Designing a nanobody against CutA

The target is the divalent-cation tolerance protein CutA from a candidate division SR1 bacterium: MKILLTTYPNEAVKLRQLLTTLLKKKLIACANVMNYGKSYFLREGKIAKEEEKIILMKFPAAKEQELMSLIKELHPYDIPELIVLKPESIDNDYLKRGKEVTSE

The starting nanobody, numbered sequentially along its chain, is: EVQLVESGGGLVQPGGSLRLSCTASGMTYKKVAMGWYRQAPGNQRELAATILTEILIEYADSVKGRFTISRDKNTVYLQMNSLKPEDTAVYYCHLKHFRHFGADLNYWGQGTQVTVSS

The two are predicted to dock like this:
């Protein structure tokens, strides 16, 4: 089980459709959506801020390639933030549930 | 420079149908949302429909079930069925490019008049 960290613009309807597609295809076990993310970065030597959603997705490691390919296709950014995290440990009962809900 | 060319507006009786089209040119963006906003006299411009991909679509509640948005590469279509007098408005093609680390870019067509009247 791995975690995908990504961001998404404030497009709630389109985000819900994306997450529903991923869940129905059993590519992810669940997604956490944090609605009030702010990104800080340098732009032309000045601090800039943008509001966006922060998303954590839990997914079976075996489906990583298929998930990443589909997200790259469906994500609105040309170069989306896609960071895969490997948990050091996962509670056994939670891991079993995640495998069950993503099984064909 | 991005240009949006609209067509398909006109006069139609209540219950009738129209199909709008809009073609985008002059852009190199990989991904854009395209859609339609409408503005009746004295009102603010409001979303009618927008599409990012074939499965990422949004409709205004007032047009759901009657309008269908679709897209073929840089051309977006709006099929408008069961038209009502309250659908009378100028319909503007809209293109949005989302940017991570930047403000979104928005482009508008010149508008096409849709009039639903007996």
């Amino acid at each position: 089980m791995k975690i995908l960290l990504t961001t998404y613009p404030n497009e709630a309807v389109k985000l819900r459709q994306l997450l529903t597609t991923l869940l129905k295809k059993k590519l992810i076990a669940c997604a956490n959506v944090m609605n009030y993310g702010k990104s800080y970065f340098l732009r032309e030597g000045k601090i800039a801020k943008e509001e966006e959603k922060i998303i954590l997705m839990k997914f079976p490691a075996a489906k990583e390639q298929e998930l990443m390919s589909l997200i790259k296709e469906l994500h609105p950014y040309d170069i989306p933030e896609l960071i895969v995290l490997k948990p050091e440990s996962i509670d056994n009962d939670y891991l079993k549930r995640g495998k069950e809900v993503t099984s064909e | 420079e991005v240009q949006l060319v609209e067509s398909g507006g006109g006069l139609v009786q209540p219950g009738g149908s129209l199909r709008l089209s809009c073609t985008a040119s002059g852009m190199t963006y990989k991904k854009v949302a395209m859609g339609w906003y409408r503005q009746a006299p004295g009102n603010q411009r409001e979303l009618a429909a927008t599409i990012l991909t074939e499965i990422l679509i949004e409709y205004a509640d007032s047009v759901k079930g009657r309008f269908t948005i679709s897209r073929d590469k840089n051309t977006v279509y709006l099929q408008m069925n069961s038209l009502k007098p309250e659908d009378t408005a100028v319909y503007y093609c809209h293109l949005k490019h989302f940017r991570h680390f930047g403000a979104d870019l928005n482009y508008w067509g010149q508008g096409t008049q849709v009039t639903v009247s007996s």

All structures and binding outcomes here are computed predictions, and none has been tested by experiment.

Trial 1. Problem: What does Phe101Thr, in the nanobody's CDR3, do to the starting design? Solution: Predicted binding is essentially unchanged, so the start remains the running best. Threonine still rests against target Phe41, although the backbone hydrogen bond to target Arg43 disappears. An aromatic ring seems dispensable here.

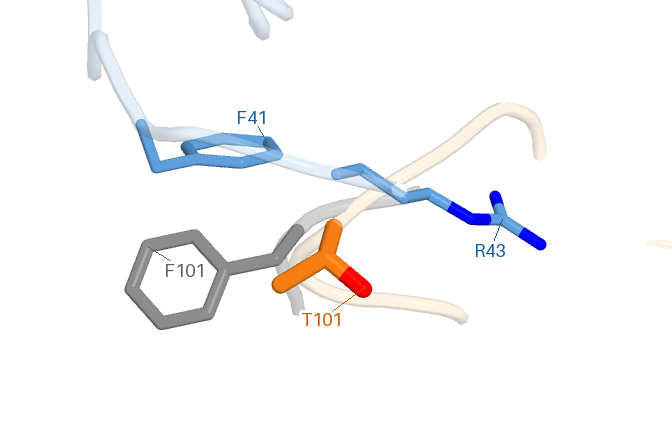
Phe101Thr near target Phe41 and Arg43, with the old side chain gray, the new one orange and target residues blue. Here and below, any dashes link polar atoms that lie close in one sampled model; the text follows the consensus of the predictions, so the two can differ.

Trial 2. Problem: How do Lys31Leu in CDR1 and Thr53Asn and Leu56Val in CDR2 fare together? Solution: They are expected to hurt and are dropped. The complex cannot be modelled reliably, so only the old contacts offer clues. Lys31 hydrogen-bonds to the backbone of target Lys72, His75 and Tyr77, which leucine's side chain cannot do, making that substitution a plausible suspect.

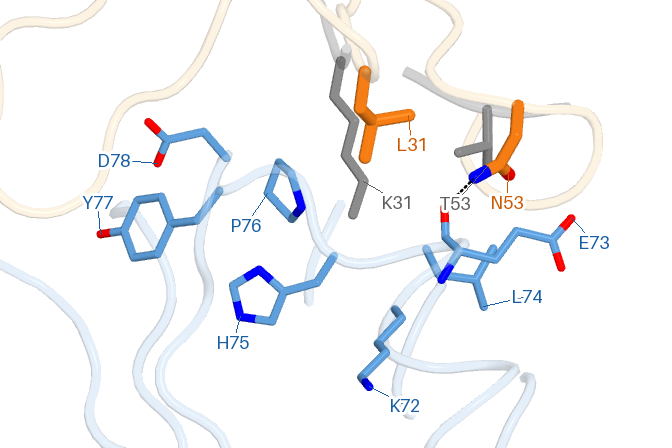
Lys31Leu and Thr53Asn beside target residues Lys72 through Asp78.

Trial 3. Problem: What follows from Ile55Val and Leu56Val with His100Arg in CDR3? Solution: The trio is predicted to boost binding and becomes the running best. Arg100 keeps histidine's hydrogen bond to target Thr7 and forms salt bridges with target Glu52 and Glu81, while the valines cover less of the target's helices. A long, positive side chain suits those acids and may explain the gain, though it is not tested alone.

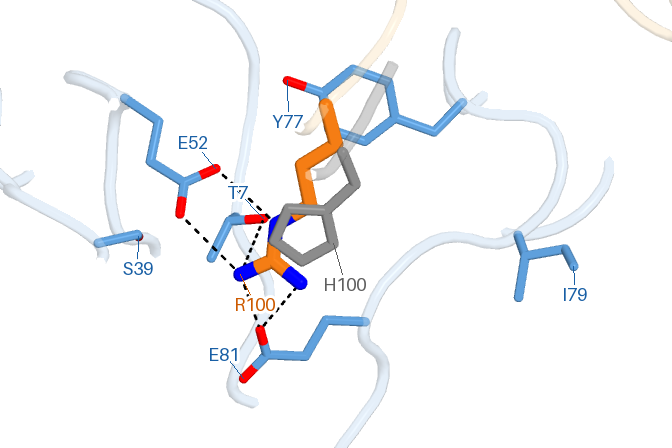
His100Arg among target Thr7, Glu52, Tyr77 and Glu81.

Trial 4. Problem: What happens with Ala33Glu in CDR1? Solution: This substitution is predicted to stabilize the complex and is carried forward. Alanine makes no lasting contact, whereas glutamate forms a salt bridge with Lys14 on a target helix. The gain probably comes from giving that positive charge a partner.

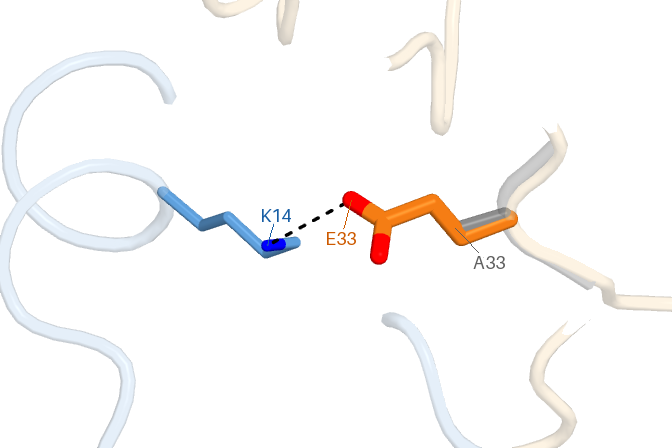
Ala33Glu facing target Lys14.

Trial 5. Problem: How does CDR3 respond to Arg99Ile, Arg100Lys and Gly102Phe? Solution: Binding is predicted to diminish sharply, and the running best stands. Lys100 retains both salt bridges but loses packing against target Thr7 and Glu81. Phe102 settles against target Arg43, and position 99 still only grazes the target. These modest shifts do not explain so large a loss.

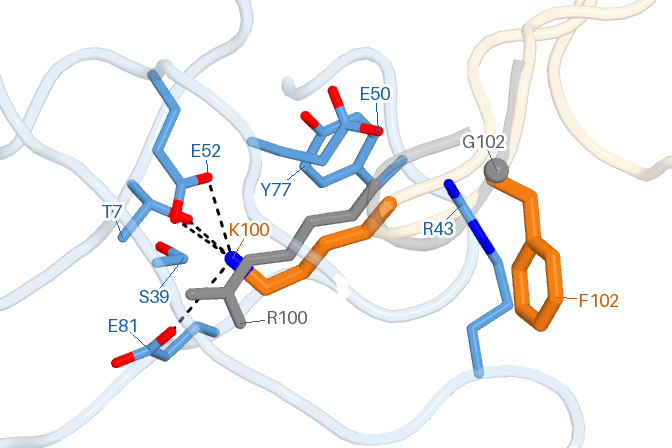
Arg100Lys and Gly102Phe near target Arg43, Glu52 and Glu81.

Trial 6. Problem: What about Arg100Ser, Phe101Met and Gly102His in the same loop? Solution: These are expected to hurt badly and are discarded. No dependable binding geometry emerges. Serine is too short and neutral to replace arginine's salt bridges to target Glu52 and Glu81, although the other substitutions may share the blame.

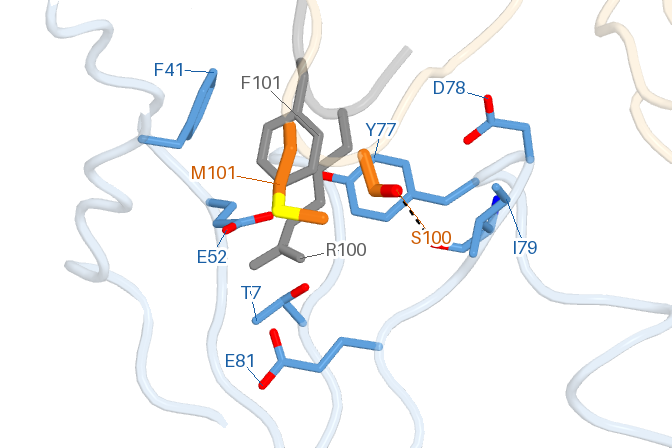
Arg100Ser and Phe101Met near target Phe41, Glu52 and Glu81.

Trial 7. Problem: What does Thr53Asn do by itself? Solution: It is expected to help, giving a new running best. Like threonine, asparagine lies against target Leu74 at the end of a helix, but its amide also hydrogen-bonds to that residue's backbone. Helix ends often expose carbonyls to such donors, which may account for the benefit. Asn53 is therefore an unlikely culprit in trial 2.

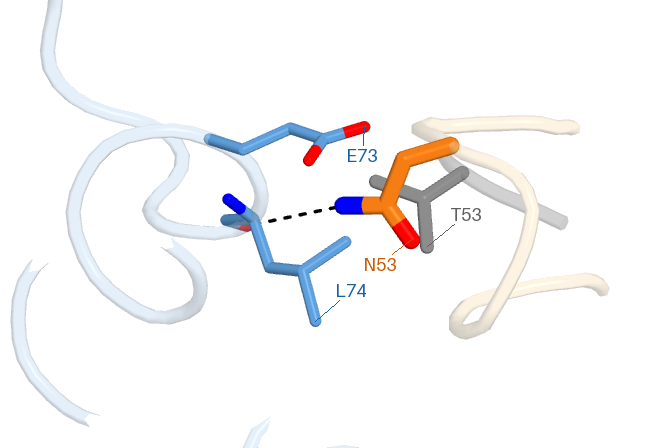
Thr53Asn beside target Glu73 and Leu74.

Trial 8. Problem: Where do Val56Leu, Arg99Ser and Phe101Tyr lead? Solution: They are predicted to destabilize the complex severely and are not kept. Leu56 adds target Leu18 to its contacts with Lys14 and Gln17, Tyr101 stays on target Phe41, and Ser99 remains peripheral. The contacts leave the loss unexplained; extra packing alone does not guarantee a better design.

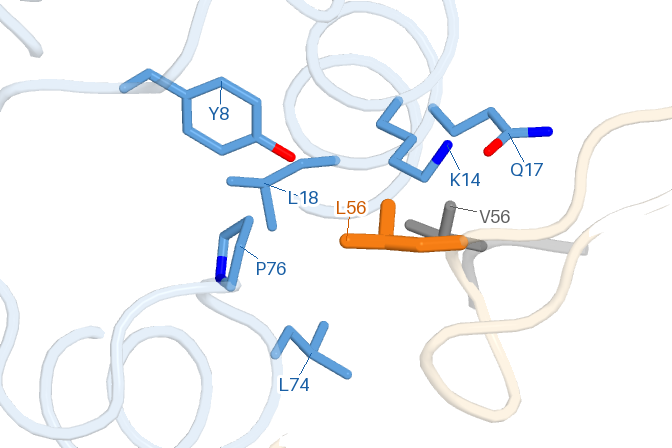
Val56Leu near target Lys14, Gln17 and Leu18.

Trial 9. Problem: What is the effect of Phe101Met alone? Solution: It makes no real difference to predicted binding, and the running best stays. Methionine takes over the packing against target Phe41, and a backbone hydrogen bond to target Arg43 returns. As with threonine, the position appears tolerant.

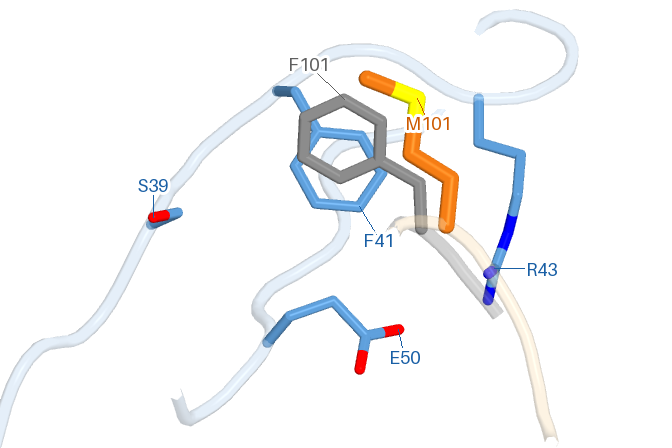
Phe101Met near target Phe41 and Arg43.

Trial 10. Problem: How do the aromatic substitutions Lys31Tyr, Phe98Tyr and Phe101Trp perform? Solution: A steep drop in binding is predicted, so they are set aside. Tyr31 merely brushes the target stretch whose backbone lysine holds by hydrogen bonds. Tyr98 gains a hydrogen bond to target Glu11 but leaves Lys14, and Trp101 additionally reaches target Ile79. Losing Lys31 seems the likeliest cause, without being isolated.

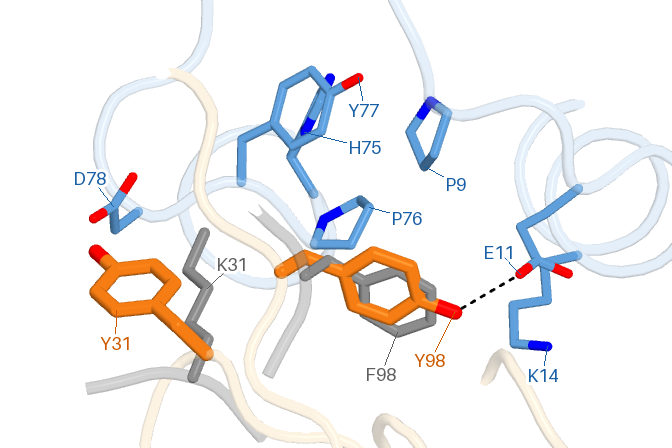
Lys31Tyr and Phe98Tyr near target Glu11, Pro76 and Tyr77.

Trial 11. Problem: What comes of Tyr29Glu in CDR1 with Arg99Phe and Phe101Met? Solution: The combination is expected to hurt and is dropped. Glu29 loses tyrosine's faint contact with target Asp78, Phe99 scarcely meets the target, and Met101 behaves as before. Since Met101 is neutral alone, suspicion falls on positions 29 and 99, perhaps on the more negative charge near an acidic surface.

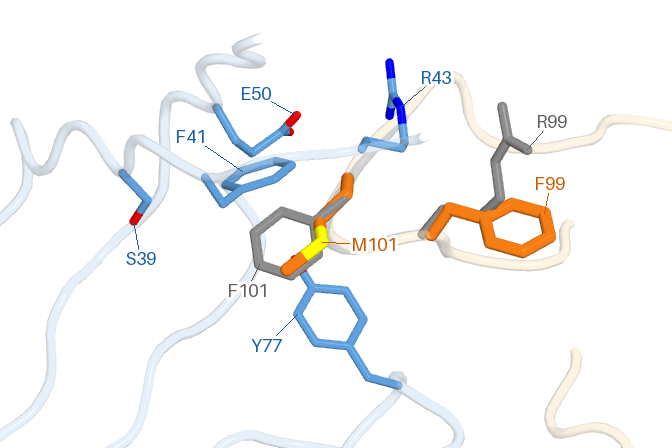
Phe101Met and Arg99Phe near target Phe41, Arg43 and Tyr77.

Trial 12. Problem: What does Arg100Ala do? Solution: It is predicted to diminish binding, so arginine stays. Alanine still touches target Tyr77 but gives up the hydrogen bond to Thr7 and the salt bridges to Glu52 and Glu81. This single substitution supports the inference that arginine's reach and charge matter.

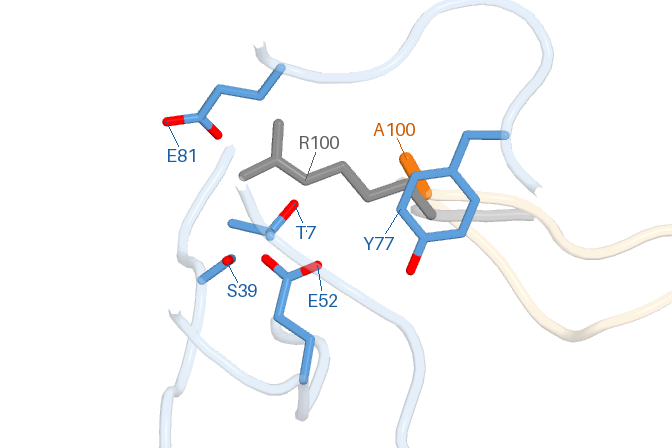
Arg100Ala among target Thr7, Glu52, Tyr77 and Glu81.

Trial 13. Problem: How do Tyr29Phe, Ile57Phe and Phe101Gly, one in each CDR, work out? Solution: Together they are predicted to stabilize the complex and become the running best. Phe29 remains marginal, and Phe57 keeps the backbone hydrogen bond to target Gln17. Gly101 trades packing on target Phe41 for a backbone hydrogen bond to Glu50. Arg100 leaves target Thr7, hydrogen-bonds to Ser39 and the nearby Arg43, and lies against Phe41, with its salt bridges intact. Glycine may let the loop settle against these strands, though the credit cannot be divided.

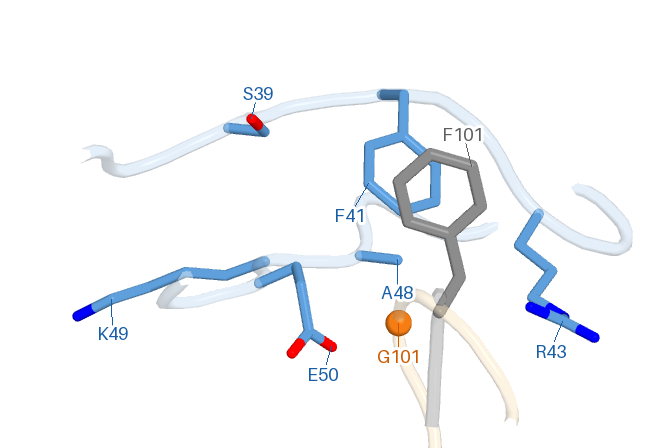
Phe101Gly near target Ser39, Phe41, Arg43 and Glu50.

Trial 14. Problem: What results from Phe57His, Phe98Leu and Arg99Asn? Solution: Expected to hurt greatly, these are not retained. Phe98 spans target Pro9, Glu11, Lys14, Pro76 and Tyr77, whereas leucine reaches only Pro76. His57 preserves its backbone bond, and Asn99 removes a like-charge encounter with target Arg43. The shrunken contact at 98 is the most plausible cause.

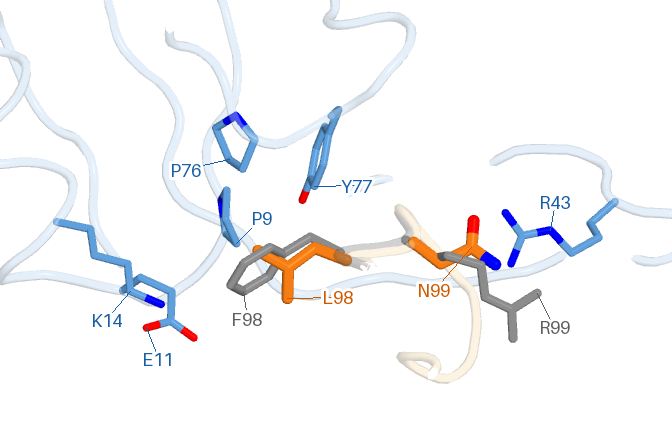
Phe98Leu and Arg99Asn near target Pro9, Arg43, Pro76 and Tyr77.

Trial 15. Problem: What happens with Asn53Met, Val55Gln and Arg100Val? Solution: The complex is predicted to be strongly destabilized, and the running best holds. Met53 loses its hold on target Leu74, Gln55 abandons valine's packing on target Thr21 and Leu74, and Val100 cannot form salt bridges. With CDR2 and CDR3 both losing contacts, no single substitution can be blamed.

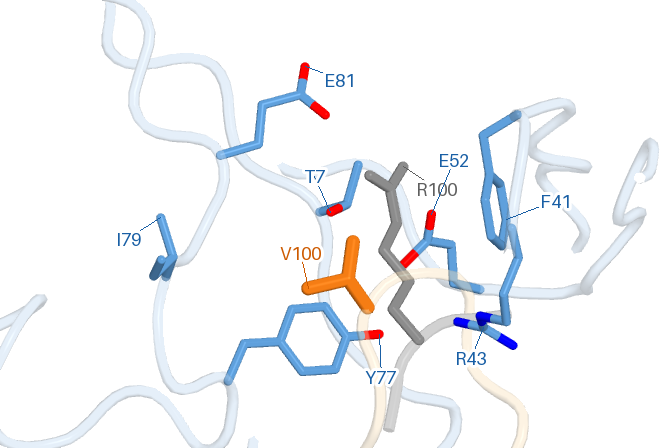
Arg100Val near target Phe41, Glu52, Tyr77 and Glu81.

Trial 16. Problem: How does Glu33Tyr fare? Solution: It is predicted to diminish binding substantially, so glutamate stays. Tyrosine packs against target Lys14 and Pro76, but the salt bridge is gone. Binder Leu52 also loses target Pro76, and Asn53 loses target Leu74, suggesting that the ring displaces CDR2 as well as removing a useful charge.

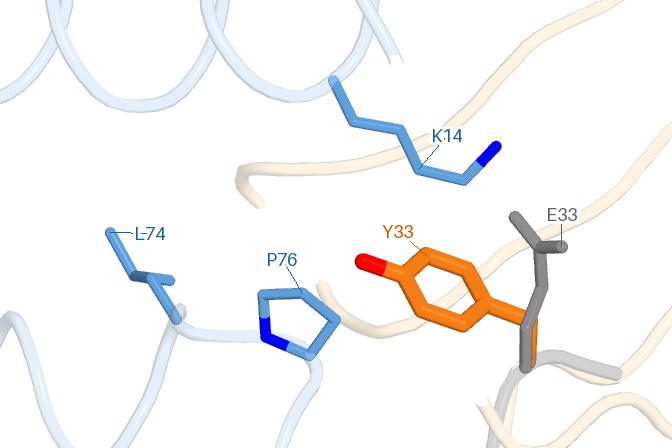
Glu33Tyr near target Lys14, Leu74 and Pro76.

Trial 17. Problem: What is the effect of Phe98Thr? Solution: This substitution is expected to hurt considerably and is discarded. Threonine keeps target Pro9 and Tyr77 but misses Glu11, Lys14 and Pro76. A broad ring, well suited to stacking on prolines, apparently bridges the two target loops as a small side chain cannot.

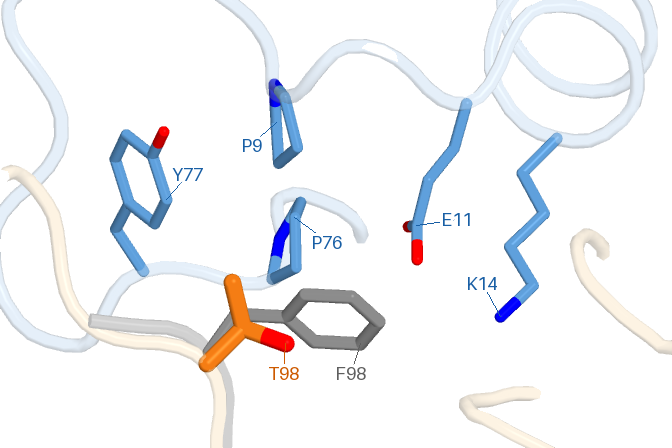
Phe98Thr among target Pro9, Glu11, Lys14, Pro76 and Tyr77.

Trial 18. Problem: What do Lys31Leu, Asn53His and His97Phe do together? Solution: They are predicted to destabilize the complex markedly and are not adopted. Leu31 makes no persistent contact, and His53 touches target Leu74 without the backbone hydrogen bond. Phe97 gains packing on target Asp78, which seems poor compensation for the lost hydrogen bonds.

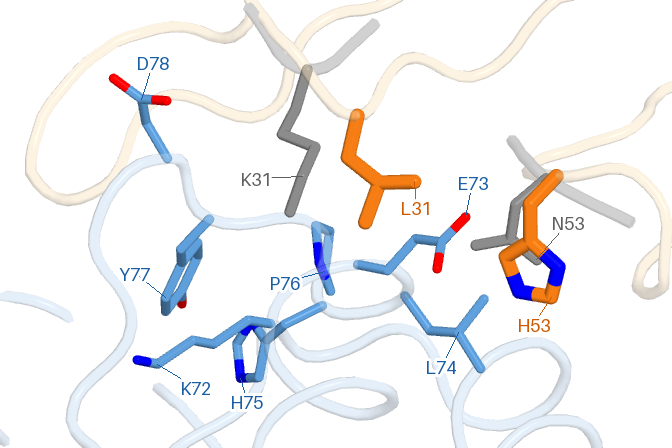
Lys31Leu and Asn53His beside target residues Lys72 through Asp78.

The best design overall comes from trial 13 and carries Tyr29Phe, Ala33Glu, Thr53Asn, Ile55Val, Leu56Val, Ile57Phe, His100Arg and Phe101Gly. Its interface is modelled with confidence, and it is predicted to bind far better than the start.

Its sequence is: EVQLVESGGGLVQPGGSLRLSCTASGMTFKKVEMGWYRQAPGNQRELAATILNEVVFEYADSVKGRFTISRDKNTVYLQMNSLKPEDTAVYYCHLKHFRRGGADLNYWGQGTQVTVSS

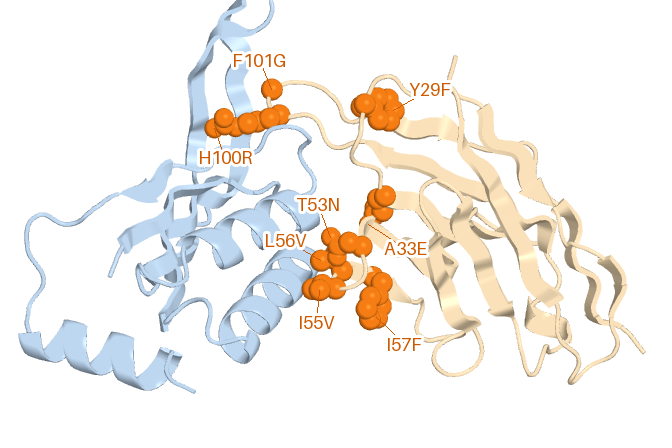
The whole final complex, with the target pale blue, the binder pale orange and side chains that differ from the start as orange spheres.

What does CutA want from a binder? The predictions favor hydrogen-bond donors for the target backbone from Lys72 to Tyr77, supplied by binder Lys31 and Asn53. They favor complementary charges: Glu33 for target Lys14, and Arg100 for target Glu52 and Glu81, with Lys96 pairing with target Glu11 though never varied. They also favor a broad hydrophobic ring, Phe98, across target Pro9, Pro76 and Tyr77. Valines at 55 and 56 suffice against the helices, and position 101 accepts threonine or methionine, with glycine in the best combination.

The predictions argue against a bulky ring at 33, a small side chain at 98 and a short, uncharged one at 100. Replacing Lys31, Arg99 or Gly102 also fares poorly, though only in combined substitutions, so their individual roles remain uncertain. Added packing is not expected to make up for lost salt bridges or hydrogen bonds at the central positions.